Side-chain requirements for a nanobody against TraE

The site studied on TraE, a plasmid conjugative transfer protein from Gammaproteobacteria, posed a problem of mixed chemistry. A glutamate-bearing helix lay beside a strand carrying acidic, basic and aliphatic side chains, so a binder had to cover nonpolar surface while compensating polar groups for the water they lost.

The target sequence was: MVVSGACAQSRPGVRGMRESRYRSLLAETLWRRNLWMAVALAMAVSNMGLAYWVINTDVREKTIVIPPVFEKTFWVHGDEVSPEYLEQMAVFFASLALTYNPDNIDHQVGLFLRYADSKSYGALAAKLQGDAQKIKRNRLSSVFYPQEIRLKGQQAALTGQLTTLVGNKQTEQRQARFLIRFVYRDGRLFVSKFTEVQDSANPFATDGDTAEPES

The starting nanobody, of 126 residues, was: AVQLQASGGGFVQPGGSLRLSCAASGFTFSSYLMGWFRQAPGKEREFVSAISLAGLLPYYADSVKGRFTISRDNSKNTVYLQMNSLRAEDTATYYCARAKYYDSAGYYKPERYGVWGQGTQVTVSS

Predicted starting complex, target first:
Amino acid sequence: MVVSGACAQSRPGVRGMRESRYRSLLAETLWRRNLWMAVALAMAVSNMGLAYWVINTDVREKTIVIPPVFEKTFWVHGDEVSPEYLEQMAVFFASLALTYNPDNIDHQVGLFLRYADSKSYGALAAKLQGDAQKIKRNRLSSVFYPQEIRLKGQQAALTGQLTTLVGNKQTEQRQARFLIRFVYRDGRLFVSKFTEVQDSANPFATDGDTAEPES
Amino acid sequence: AVQLQASGGGFVQPGGSLRLSCAASGFTFSSYLMGWFRQAPGKEREFVSAISLAGLLPYYADSVKGRFTISRDNSKNTVYLQMNSLRAEDTATYYCARAKYYDSAGYYKPERYGVWGQGTQVTVSS
């Protein structure tokens, strides 16, 4: 019966090492599963955070329109834009809205509406597109020659000669005055109002704004 | 200090040409309508020309339309008056001025202008 010395001395260490190895393997497996679960949870939380960020971000496709200007620099302070830039933009918008023929009016209206303020877009579009249909139907053309500008806050009033033609024949030539109201928002200048006004002395009074006389 | 420095005046024969310059300093030049006035001895100061903030709307007295051209360079803070087909009645001291307000209303009235240059003499004589 010869099982004695070699079996007894190595068995406690081997058994202890085997249990330790099994518990180490189980702990390593559970730890690796928990690690991957934690990674997956972190990725899920990050994805949900990114989804909330995307949903709560007001992402709009912004069209940056570079206006035709004689000076490429202007300043902005809060919600105000420099007056010389307002002059440039007012003359530009007047050319789009008031200088046209039946062949280009849809293009002119399309360009103008790209600057329409979002709150005013529906009303401006309905008016300008309706006017464009009348222009095309009646073969109307128009040219506006600006002669005077008045600036008050973020508004411009242009006075000038409006020449109207039917076909190629001039039918009317008159002095006309137009009010343009601007809104500066999100790094862009928008048009909130464009209308003809009758009072050249106080063109801004139409919306309850009264200019005081200069002494 | 706000300053307007007019230059370019001189003696010229009838039918000749001169170009006046007005260099501005001490203010945001591009925010102001600029004007030219003239005053002959013993006469009231008379409007000659004005130009809007961005230079898009020039204004002229009837007596100088077609002969004079106003311009401005906002990068150089300078307004110009090109005077062609000069006549003896154009003889005067020419003053550049800065308007008080943004708008062009009353651009022909001297009281609408708050800052004046010292002027430059233009003499048209044979």

Every structure and change in binding described here was predicted, and none was measured. A script chose the mutations, all in the binder, and applied them to the best design so far, termed the parent sequence. Numbering is sequential along each chain and follows no antibody scheme.

1. L56N and D103Q replaced CDR2 Leu56, which lay against target Glu87, Gln88 and Val91, and CDR3 Asp103, which formed a salt bridge with target Arg150. The change was predicted to hurt binding severely. No reliable pose emerged, and lost nonpolar packing, lost charge pairing or both may have been responsible.

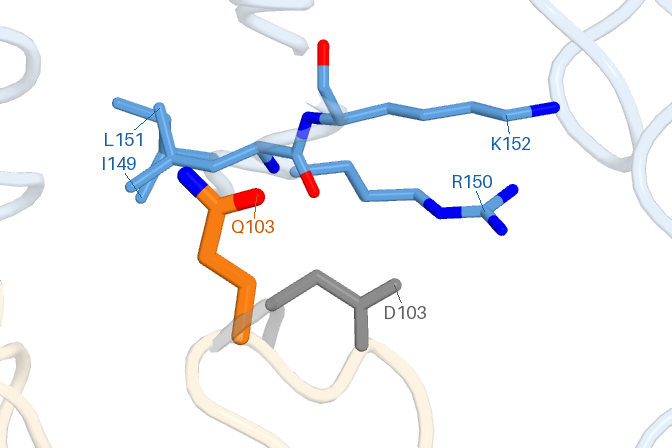
D103Q laid onto the parent pose, with the old side chain gray, the new one orange, and target Ile149, Arg150 and Leu151 blue. Dashes in these pictures mark polar contacts in a single prediction; the text goes by what most predictions agree on, which may be fewer bonds.

2. S104T altered a CDR3 serine hydrogen-bonded to the backbone of target Ile149. With it, the nanobody ranked above the parent in predicted binding, and this design became the parent sequence. The pose shifted but the same bonds persisted, so the β-branched threonine may have helped by favoring an extended backbone beside the target strand.

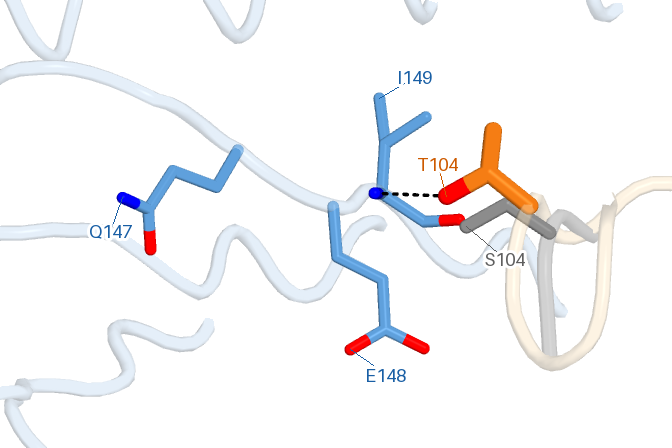
S104T beside target Gln147, Glu148 and Ile149.

3. S30R and S31L in CDR1 accompanied D103I and A105E in CDR3. Binder Ser30 had hydrogen-bonded to target Glu84 and binder Asp103 had paired with target Arg150, while the other sites made only glancing contact. Modelled engagement was greatly impaired. The binder could not be placed with confidence; losing the salt bridge was one of several possible causes.

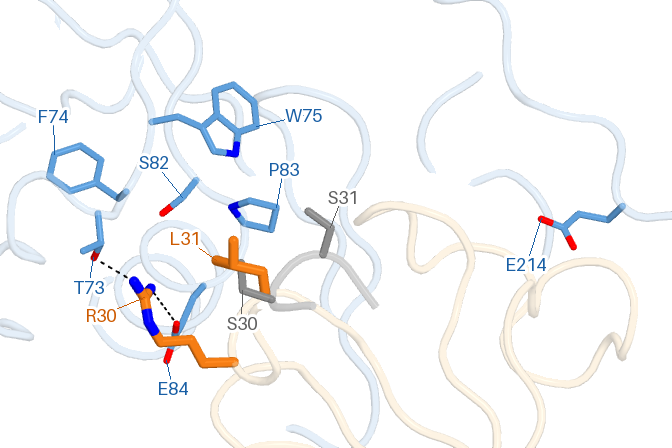
S30R and S31L near target Trp75, Pro83 and Glu84.

4. Y102P and A105R changed CDR3 Tyr102, which rested on target Pro83 and Leu151, and CDR3 Ala105, which grazed target Glu148. The pair was predicted to enhance affinity and was carried forward. In a shifted pose, the proline had no steady contact, while the arginine formed a salt bridge with target Glu214 and lay against the like-charged target Arg150. That bridge may have outweighed the repulsion, or proline may have stiffened the loop.

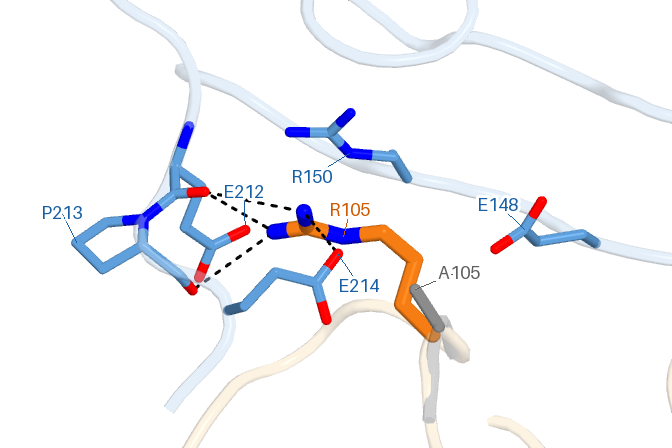
A105R among target Glu148, Arg150 and Glu214.

5. F29S and S31P in CDR1 were combined with K100R and R105N in CDR3. Of the replaced residues, only Arg105 had substantial contacts, with target Arg150 and Glu214. The computed interface was far worse than the parent's. No dependable pose remained, possibly because the salt bridge was removed or CDR1 was distorted.

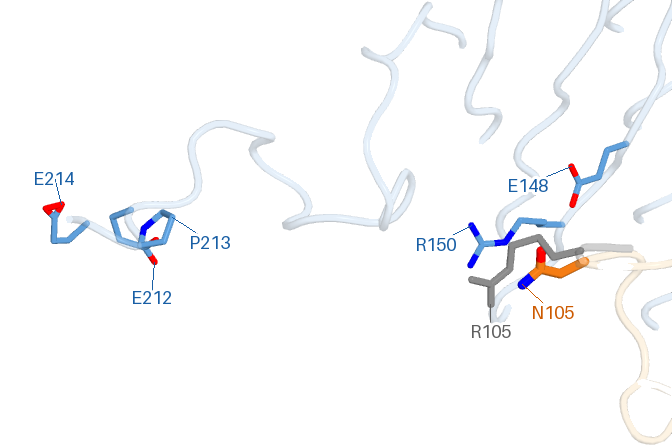
R105N with target Glu148, Arg150 and Glu214.

6. T104N replaced the CDR3 threonine bonded to the backbone of target Ile149. This mutation alone hurt predicted binding badly. The pose became uncertain, suggesting that polarity was insufficient here and that a compact hydroxyl-bearing side chain suited the strand better.

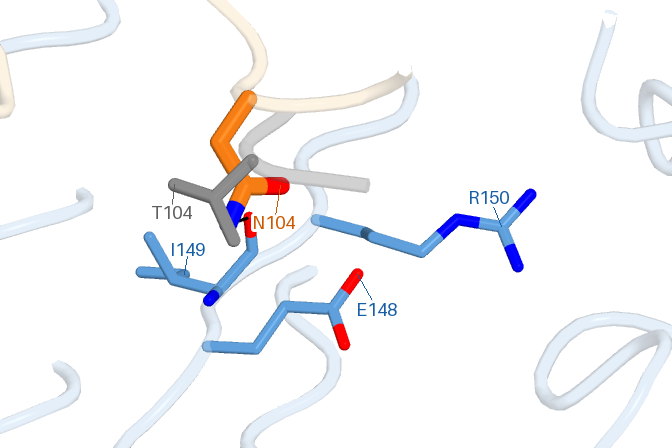
T104N beside target Glu148, Ile149 and Arg150.

7. A54N and D103M changed CDR2 Ala54, which nestled against target Glu87 and Gln88, and the aspartate paired with target Arg150. The design ranked far below the parent as a predicted binder. Without a trustworthy pose, crowding at the helix could not be distinguished from loss of charge pairing.

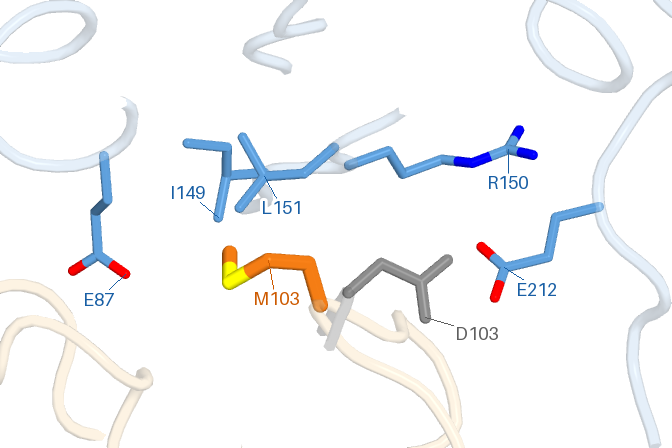
D103M laid onto the parent pose, near target Ile149, Arg150 and Leu151.

8. S30G removed a CDR1 side chain that leaned on target Glu84. Engagement was expected to be roughly preserved, and the parent sequence was retained. The glycine only brushed that glutamate, implying that the serine's contact contributed little.

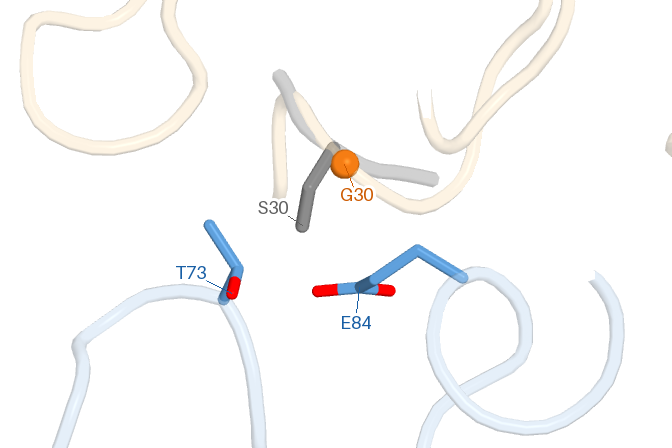
S30G near target Thr73 and Glu84.

9. S31G in CDR1 and A99G in CDR3 accompanied the reversions P102Y and T104S. Among the old residues, only Thr104 was firmly engaged, with target Ile149. The set was predicted to reduce affinity. The serine kept the threonine's bonds, and the tyrosine met target Pro83 and Leu151, adding a backbone hydrogen bond to the latter, while neighboring contacts rearranged. These contacts did not explain the decline, although it agreed with the earlier preference for threonine.

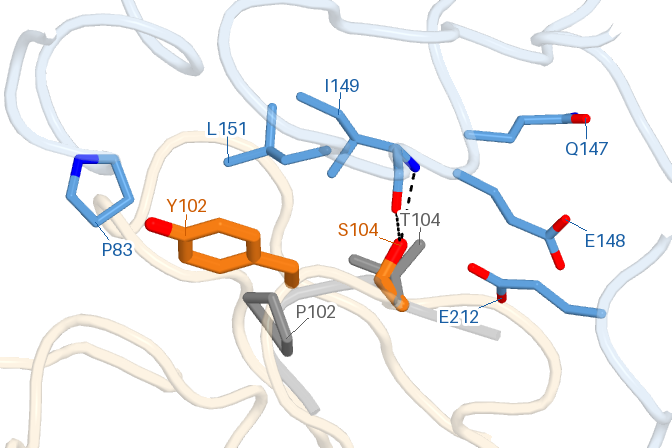
T104S and P102Y with target Pro83, Ile149 and Leu151.

10. S30E, G55A, K100Y and D103N spanned all three CDRs, where the old residues respectively touched target Glu84, grazed Glu87, grazed Ser215 and paired with Arg150. The modelled interface was much poorer than the parent's. The alanine still made slight contact and the tyrosine none that lasted. The asparagine met target Arg150 without a salt bridge, and the new glutamate lay against target Glu84, so either electrostatic change may have been costly.

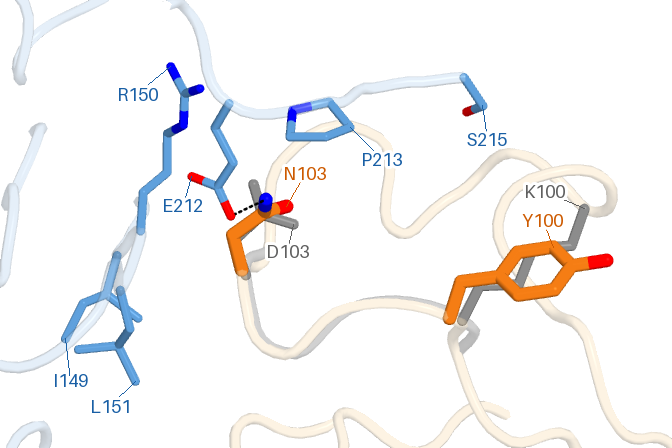
D103N and K100Y near target Arg150, Pro213 and Ser215.

11. Y101R replaced a CDR3 tyrosine that skimmed target Pro213 and Ser215. The mutation was about neutral for predicted binding and was not kept. The arginine found no steady partner, consistent with a peripheral position.

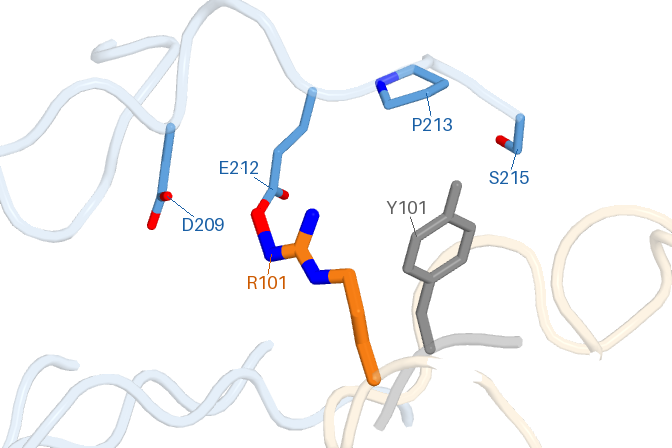
Y101R near target Glu212, Pro213 and Ser215.

12. T104S and R112K altered the CDR3 threonine bonded to target Ile149 and a CDR3 arginine in slight contact with target Ser215. The design fell below the parent in predicted binding. The serine retained the hydrogen bonds, and the lysine made no lasting contact. Given design 2, loss of the threonine methyl group was the likelier cause.

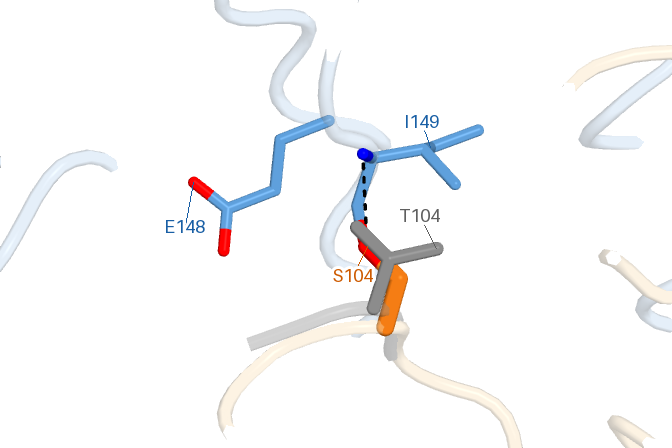
T104S beside target Glu148 and Ile149.

13. A54Y, L56Q, Y101R and T104L changed two CDR2 residues seated against target Glu87 and Gln88, the peripheral CDR3 tyrosine, and the partner of target Ile149. Engagement was expected to be severely impaired. No credible pose was found. Because Y101R alone had been neutral, added bulk at binder positions 54 or 104, or polarity at 56, was more probably responsible.

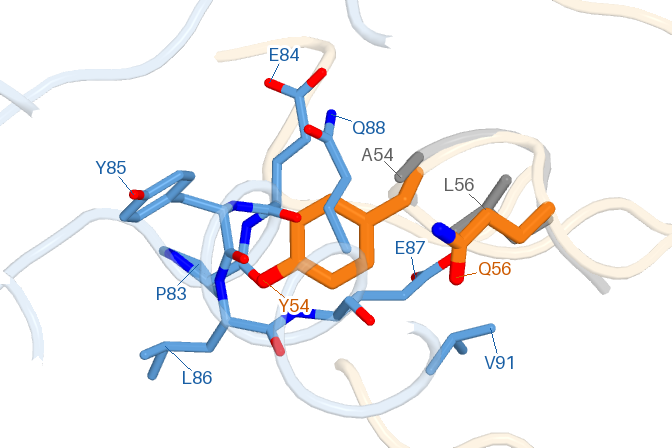
A54Y and L56Q laid onto the parent pose, against target Glu87, Gln88 and Val91.

14. S52K and Y59N replaced CDR2 residues that hydrogen-bonded to target Glu87 and the backbone of target Gln147, respectively. The pair was predicted to reduce affinity sharply. The binder's placement became unreliable. Lysine may have been too long despite its complementary charge, or asparagine too short to reach the strand.

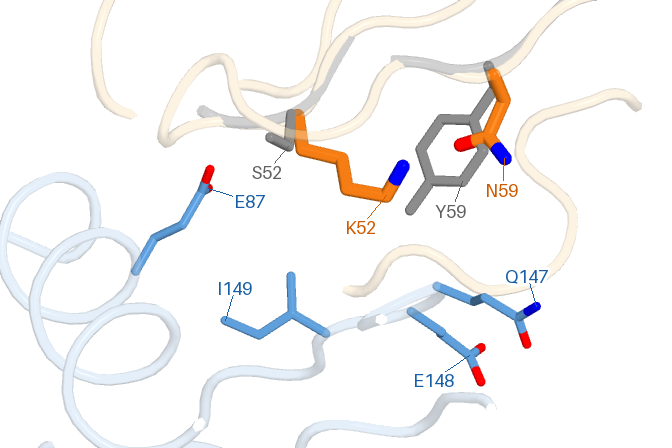
Y59N and S52K laid onto the parent pose, with target Glu87, Gln147 and Glu148.

15. S30G and S31G removed CDR1 side chains that touched target Glu84 and, faintly, Pro83, while G106F and K109R altered CDR3 residues with no steady contact. The computed interface was better than the parent's, and all four were kept. The phenylalanine lay against target Glu214, the glycines only brushed the helix, and the arginine found no partner. Binder Ala54 and Arg105 also gained contacts with target Glu84 and Glu148, respectively. Added packing or a more pliable CDR1 may have helped, but no single mutation could be credited.

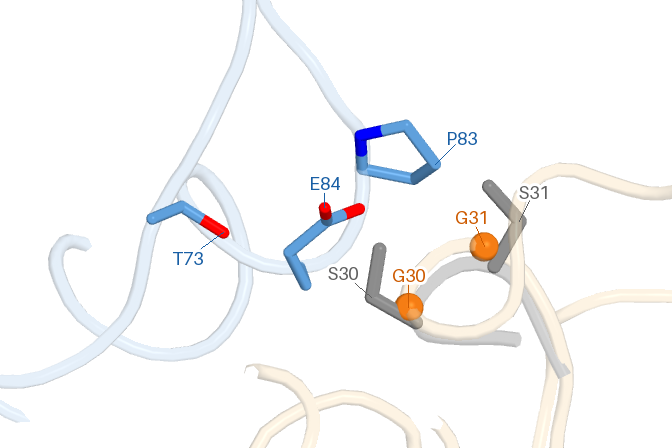
S30G and S31G near target Thr73, Pro83 and Glu84.

Design 15 was the best overall, carrying S30G, S31G, Y102P, S104T, A105R, G106F and K109R. Its predicted binding was far better than that of the starting nanobody, although its interface was modelled with only moderate confidence.

Its sequence was: AVQLQASGGGFVQPGGSLRLSCAASGFTFGGYLMGWFRQAPGKEREFVSAISLAGLLPYYADSVKGRFTISRDNSKNTVYLQMNSLRAEDTATYYCARAKYPDTRFYYRPERYGVWGQGTQVTVSS

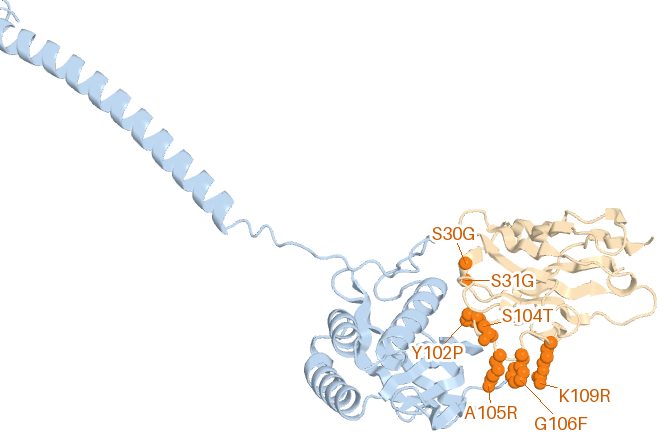
The final complex, with TraE pale blue, the nanobody pale orange, and side chains that differ from the start shown as orange spheres.

Overall, the predictions favored a binder that held both helix and strand. In CDR2, Ser52 and the backbones of Leu53, Ala54 and Leu56 hydrogen-bonded to target Glu87, the leucines at 53, 56 and 57 supplied nonpolar packing, and binder Tyr59 reached the backbone of target Gln147. Enlarging binder residues 52 or 54, making 56 polar or shortening 59 appeared unfavorable, though each was tested only alongside other mutations.

In CDR3, the clearest predicted preference was for threonine at 104, against target Ile149; serine was poorer and asparagine much poorer. Aspartate at 103, facing target Arg150, also appeared worth keeping, since every design lacking it fared far worse, although all carried other mutations and the final model showed packing there without the salt bridge. Binder Pro102 by target Leu151, and binder Arg105 and Phe106 by target Glu214, were favored as parts of combinations. Binder positions 30 and 101 tolerated glycine and arginine, respectively, so the predictions favored varying the rim while conserving the small hydrogen-bonding residues and leucines at the center.